The target is a helix-turn-helix transcriptional regulator from Bacillaceae, or possibly one domain of it.

Target sequence: MVKSLGFRIQQLRKEKGFTQSFVAKKIGYKYSSIISEIESDKKKISAEKLYLLSEIFDVDINEFYKDEKSQNENILI

Its site is mostly helical, a hydrophobic patch flanked by lysines and acidic residues. The binder is a nanobody, numbered sequentially along its chain.

Starting binder: DVQLQESGGGLVQAGGSLRLSCAASGSTETIINRGWWRQAPGKEREFVARIGVGDRTKLADSVKGRFTISIDSAENTLALQMNRLKPEDTAVYYCFALMVGKYWGQGTQVTVSS

Backbone model:
């Protein structure tokens, strides 16, 4: 199953126990609805803000791009 | 926006200890992580330690077991406790904060004599 970027963001946020409001504030958004739209793939996230998410979640940015059916990203390791 | 002010540097003999502080003011509630980098004469700035959301810490391998990073949230002050100092720890130590943007202090000198 190929998981979207928005799905992976939501999965990691929930695993770490963060609310959408908390994350929104940390990356410079006033309203949590922006995070909801990003997580449902209704709005794109910039590379700069995705980097900030990786620091908030304390994960390597590659965790956002895992693909259960593809090994392409793994060949560079 | 935040402002960062380091203090606590100085001269110390090898084996001694110093405690650096970094006071933060401004919109500190949006800080994602804070930490310390250092720069010795003629060398590139290198990572020392950071503390992030949930007080999760990371230290450079060269300082693990000797340095401890912490935040006093009541004082909004980042601290770096430096123990068993070595001459190779001699550097200007910079406080930094990551948020939307990166913010640096002006640096504080730490000199470790042999």

The target's F18, F22, I27, Y51, L52 and I56 form the patch, with K16, K25, K26, E55 and D58 supplying the charges. Every structure and binding outcome here is computed, not measured. Each variant is compared with the parent sequence, the best design up to that point.

We begin with R34I in CDR1, where the arginine has no steady contact with the target. As a result of the edit, predicted affinity increases. The isoleucine makes no steady contact either, so the contacts don't explain the gain. R34I enters the parent sequence.

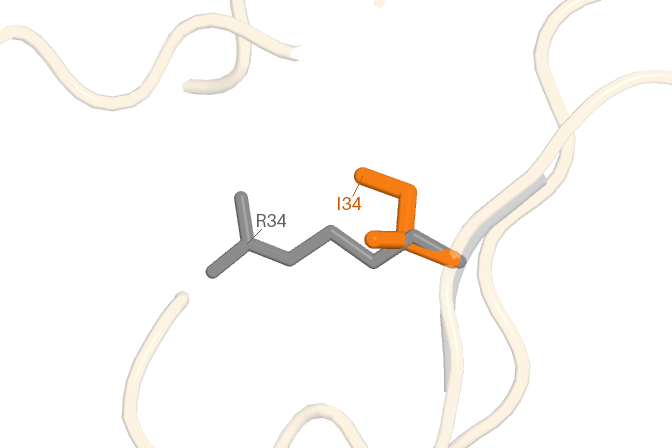
R34I, with no target residue close enough to draw; close-ups show old side chains in gray, new ones in orange and target residues in blue. Only one of the repeated predictions is pictured each time, with dashes for its possible hydrogen bonds; the description keeps to bonds found in a majority of the models.

N33D changes the neighboring asparagine, which hydrogen-bonds to the target's E55. Predicted binding after this edit is sharply reduced, and the variant has no reliable placement on the target. Aspartate would put one carboxylate beside another, so repulsion is the likely cause. N33 stays.

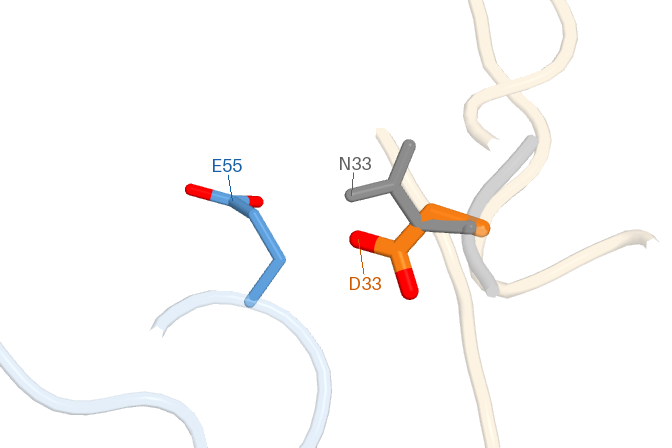
N33D laid onto the parent's pose, beside target E55.

Next comes V53I/R56N/K58G/L98W. In CDR2, V53 rests on the target's F18, F22 and I56, R56 lies near the like-charged K16, and K58 has no steady partner; in CDR3, L98 sits against the target's Y51, L52 and E55. The variant is predicted to bind far less strongly and is dropped. No convincing complex emerges. Tryptophan may crowd the leucine's space, but the edits cannot be separated.

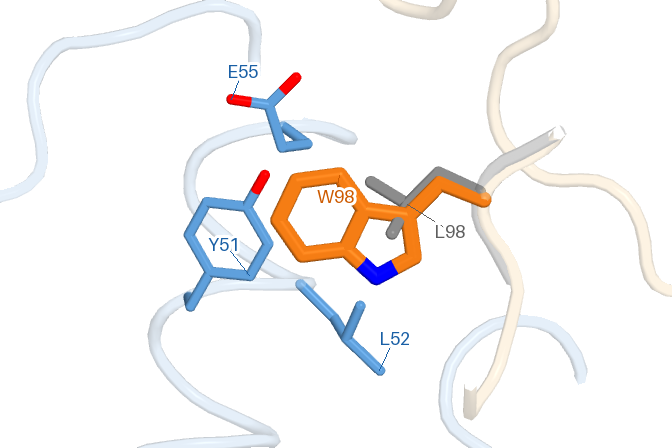
L98W laid onto the parent's pose, with target Y51, L52 and E55.

L98Y changes only that leucine against the target's Y51, L52 and E55. Introduced into the binder, it severely compromises modelled affinity and leaves the docking uncertain. A rigid aromatic ring probably fits poorly where a smaller aliphatic group meets the helix. L98 remains.

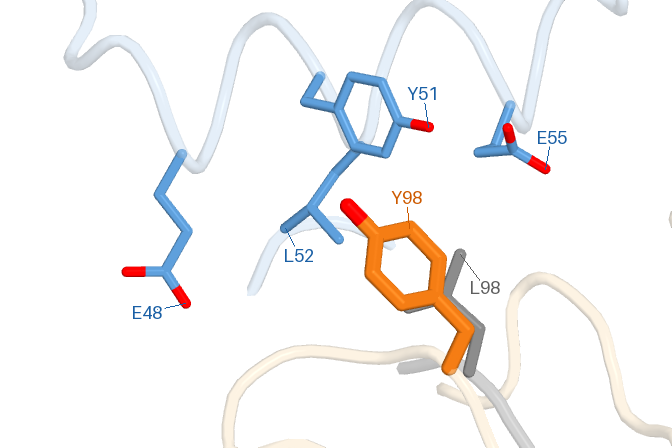
L98Y with target E48, Y51, L52 and E55.

M99V replaces a CDR3 methionine that only grazes the target's L52. Predicted affinity decreases steeply as a result, with no dependable binding geometry. So slight a contact doesn't explain this, although branching near the backbone might distort the loop. The parent keeps M99.

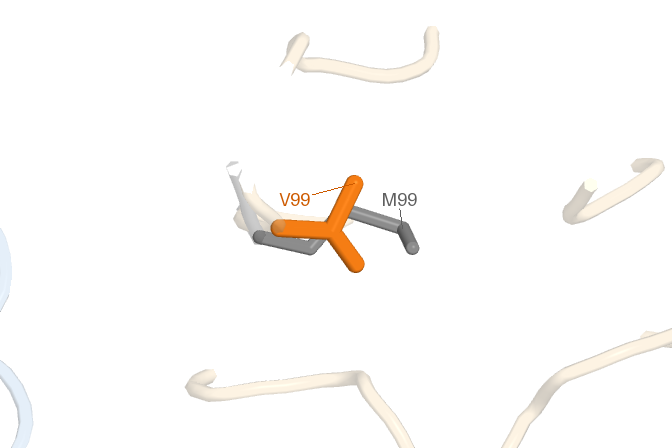
M99V, with no target residue close enough to draw.

E29D shortens a CDR1 residue whose hydrogen bond to the target's K26 runs through the backbone. Predicted binding afterward is essentially unchanged. The bond survives, as one would expect of a main-chain interaction, and the parent retains E29.

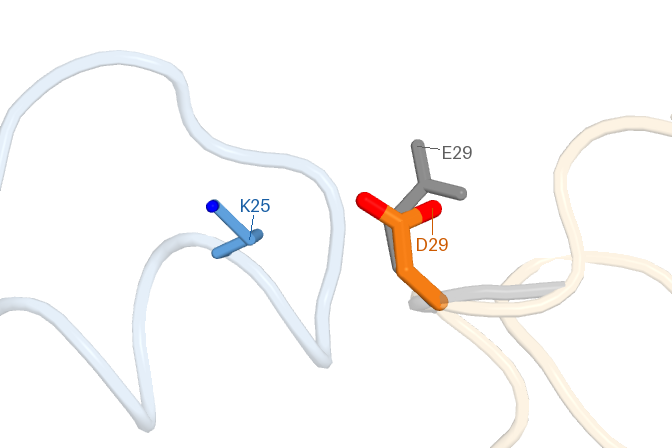
E29D beside target K25.

I31Y alters another CDR1 residue with a backbone hydrogen bond to the target's K26. This variant is expected to bind much less strongly and is set aside. The bond persists, but the binder's I32 loses its packing against K26, suggesting that the side chain at 31 helps position its neighbor.

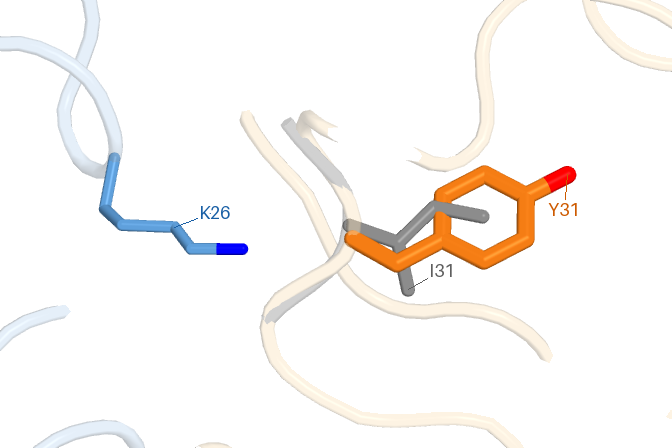
I31Y beside target K26.

I32L swaps in an isomer where the binder nestles among the target's K26, L52, E55 and I56. It gives a badly compromised computed affinity, and the complex can no longer be placed with confidence. Size and hydrophobicity hardly change, so isoleucine's particular shape seems to matter. I32 stays.

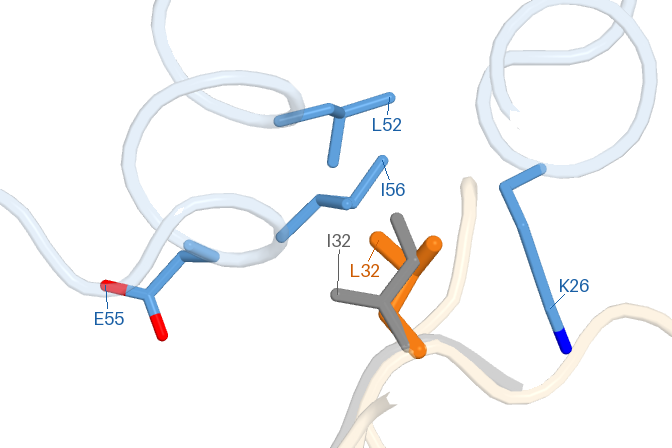
I32L among target K26, L52, E55 and I56.

K58R replaces the CDR2 lysine that lacks a steady partner. Predicted affinity holds. The arginine forms a salt bridge with the target's D58, and the binder's R50 regains a bridge to E55 seen in the starting design. Exposed ion pairs may repay little more than the cost of shedding water, and the edit is not adopted here.

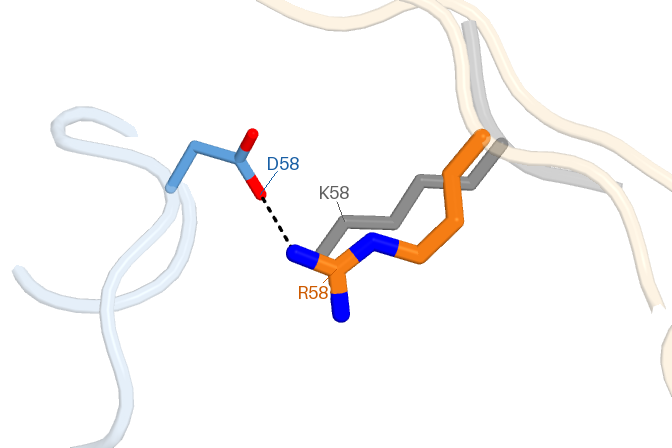
K58R beside target D58.

In E29I/R56G/K58L/L98P, the old residues provide a backbone bond to the target's K26 (E29), a positive charge near K16 (R56), no steady contact (K58), and packing against Y51, L52 and E55 (L98). Modelled binding is greatly reduced, with no trustworthy arrangement of the chains. Proline could both remove packing and strain CDR3, though its role is not isolated. The parent stands.

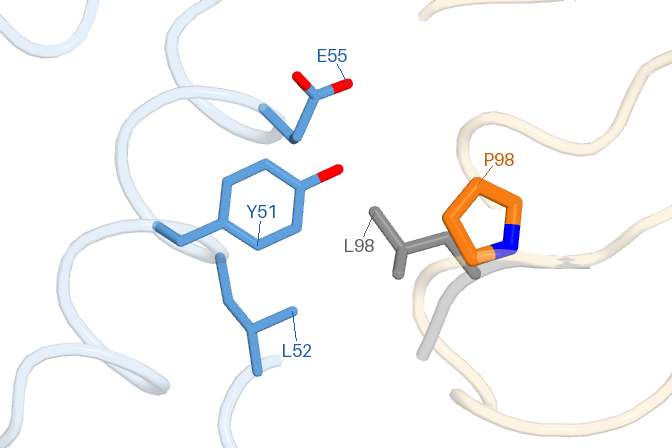
L98P laid onto the parent's pose, with target Y51, L52 and E55.

T30L changes a CDR1 threonine that just brushes the target's K25 and K26. The variant is predicted to bind more strongly. Leucine now lies against K25, probably using the hydrocarbon stem of the lysine as a nonpolar surface. T30L joins R34I in the parent sequence.

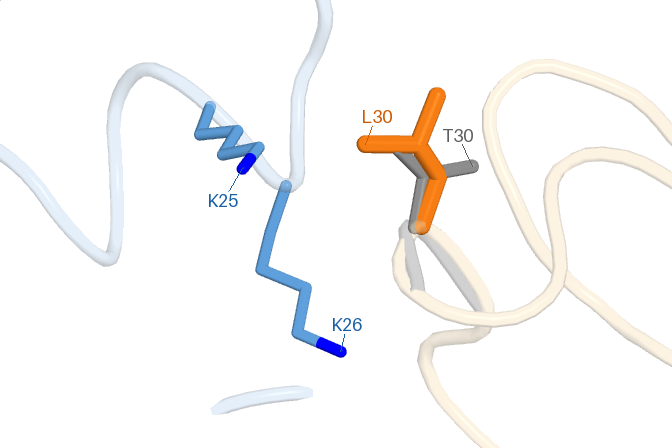
T30L with target K25 and K26.

E29D/N33T/V53I/K58R involves E29's backbone bond to the target's K26, N33's hydrogen bond to E55, V53's seat on F18, F22 and I56, and the unpartnered K58. Introduced together, the edits improve predicted affinity, and all are carried forward.

The binder's D29 keeps the backbone bond and adds a salt bridge to K25, R58 pairs with the target's D58, and R50 again bridges to E55. I53 covers the same hydrophobic residues as the valine, while T33 only skims E55, so the asparagine's hydrogen bond is dispensable in this setting. E29D and K58R each made little difference alone in an earlier parent, but that does not tell us which edit, or combination, is responsible now.

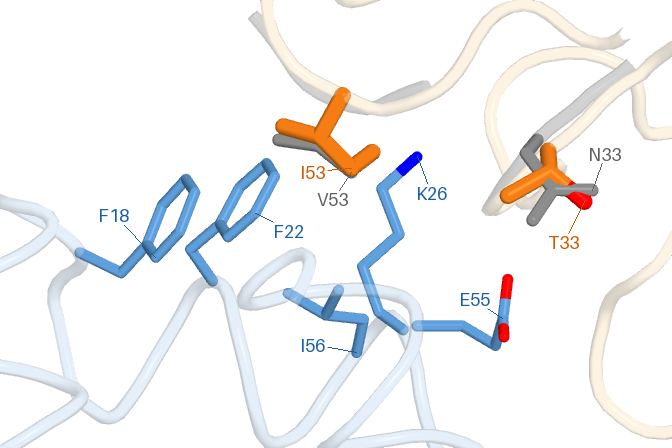
V53I and N33T with target F18, F22, K26, E55 and I56.

R56K changes the CDR2 arginine that leans on the target's D58 and lies close to K16. Computed affinity holds as a result. Lysine keeps both the contact and the like-charge pairing, which presumably leaves the balance as it was. R56 stays.

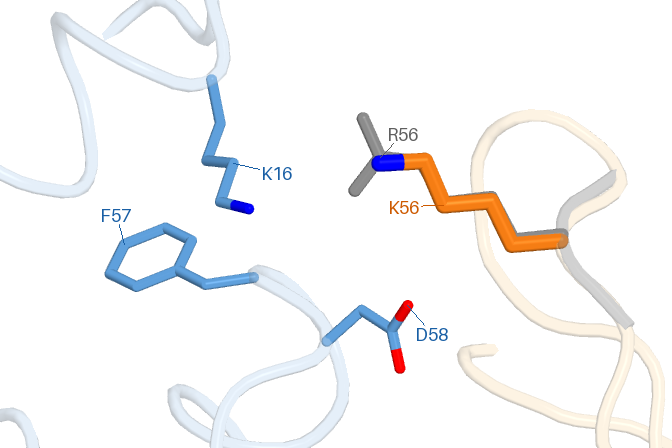
R56K with target K16, F57 and D58.

R56S puts a small, neutral residue at that same spot between the target's K16 and D58. Predicted binding is about the same. The like-charge pairing disappears, contact with D58 becomes marginal, and the binder's I53 picks up packing against K26. Either these effects cancel or the position contributes little. The parent is unchanged.

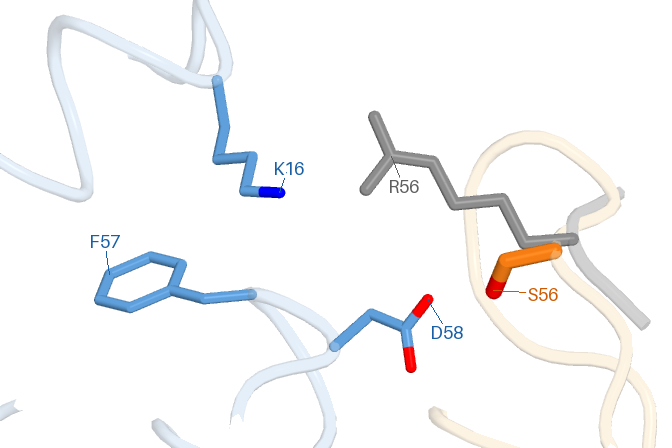
R56S with target K16, F57 and D58.

D29Y/L30D/I31E/V100L replaces D29 and L30, both engaged with the target's K25, I31, which like D29 bonds to K26 through the backbone, and V100, which rests on I27. The variant is expected to bind far less strongly, finds no settled position, and is discarded. Acids might seem suited to these lysines, but losing the nonpolar side chains of CDR1 could outweigh that attraction. No single edit can be blamed.

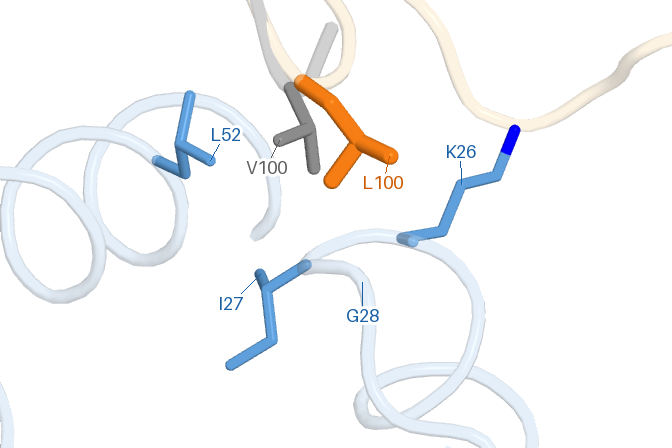
V100L laid onto the parent's pose, with target K26, I27, G28 and L52.

L30W/I31M/R56Y/L98D alters L30 against the target's K25, I31 bonded to K26, R56 near K16 and D58, and L98 against Y51, L52 and E55. The set severely compromises predicted affinity, leaving the binding mode unresolved. Aspartate at 98 would bring a negative charge to a hydrophobic contact beside E55, a plausible contributor among several. None of the edits is kept.

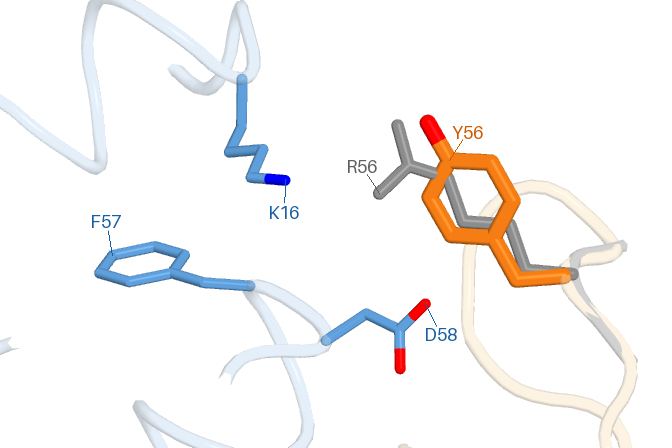
R56Y laid onto the parent's pose, with target K16, F57 and D58.

I32P returns to the isoleucine set among the target's K26, L52, E55 and I56. Modelled affinity falls sharply as a result, and no credible complex forms. Proline restricts the backbone and, like leucine, probably cannot reproduce the isoleucine's fit. I32 remains.

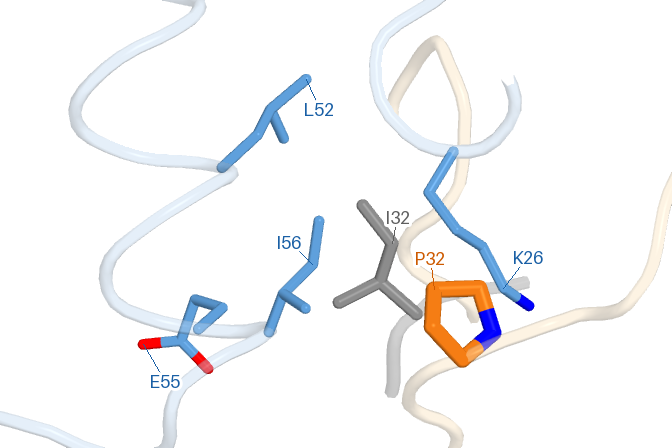
I32P laid onto the parent's pose, with target K26, L52, E55 and I56.

D29S/L30F/I53R/R58K changes D29's links to the target's K25 and K26, L30's contact with K25, I53's seat on F18, F22 and I56, and R58's salt bridge to D58. Predicted binding is much reduced, with the docking in doubt. Forcing arginine onto a hydrophobic patch is a likely cost, though it is not tested alone. The parent stands.

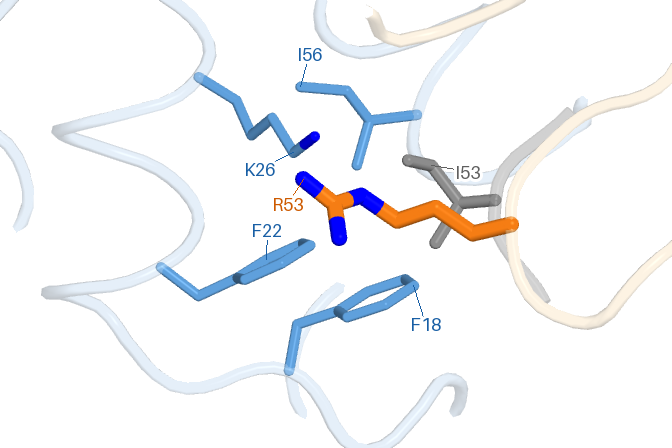
I53R laid onto the parent's pose, with target F18, F22, K26 and I56.

I31S shrinks the residue whose backbone bonds to the target's K26. The variant is predicted to bind far less strongly, cannot be docked reliably, and is dropped. Serine could make the same backbone bond, as tyrosine does, so I suspect the isoleucine side chain supports the shape of CDR1.

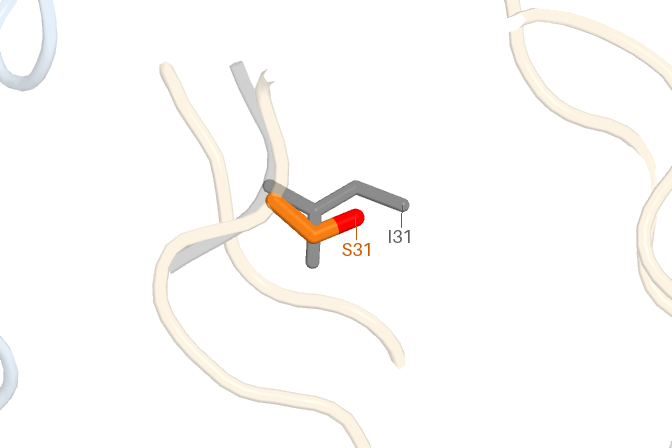
I31S, with no target residue close enough to draw.

The best design overall carries E29D/T30L/N33T/R34I/V53I/K58R. It is predicted to bind far better than the start, with a confidently modelled interface.

Final binder: DVQLQESGGGLVQAGGSLRLSCAASGSTDLIITIGWWRQAPGKEREFVARIGIGDRTRLADSVKGRFTISIDSAENTLALQMNRLKPEDTAVYYCFALMVGKYWGQGTQVTVSS

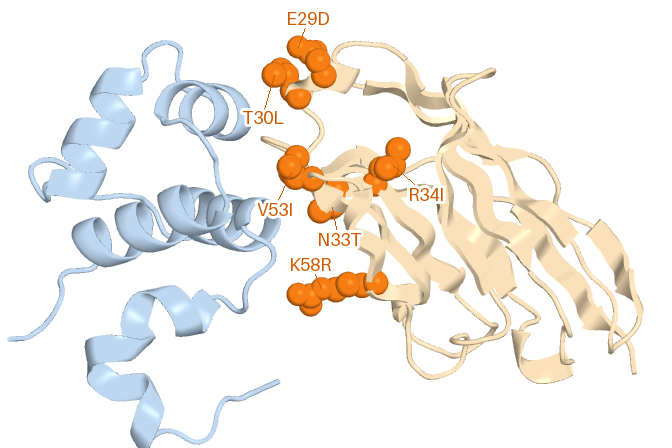
The final complex, with the target pale blue, the binder pale orange and side chains that differ from the start as orange spheres.

For this target, the predictions favor closely fitted aliphatic side chains on the binder: isoleucine at 32 among the target's K26, L52, E55 and I56, leucine at 98 against Y51 and L52, and leucine at 30 along K25. Valine or isoleucine at 53 covers F18, F22 and I56, and V100 meets I27. They also favor I31, I34 and M99, whose side chains may act indirectly.

Around that core, the best model has backbone bonds from binder positions 29 and 31 to K26, an acid at 29 facing K25, and arginines at 50 and 58 facing the target's acidic E55 and D58 edge. Added salt bridges alone do not guarantee a predicted gain, and position 56 accepts arginine, lysine or serine. The predictions argue for keeping 33 neutral beside E55, and against tyrosine at 98, tyrosine or serine at 31, valine at 99, and proline or even leucine at 32.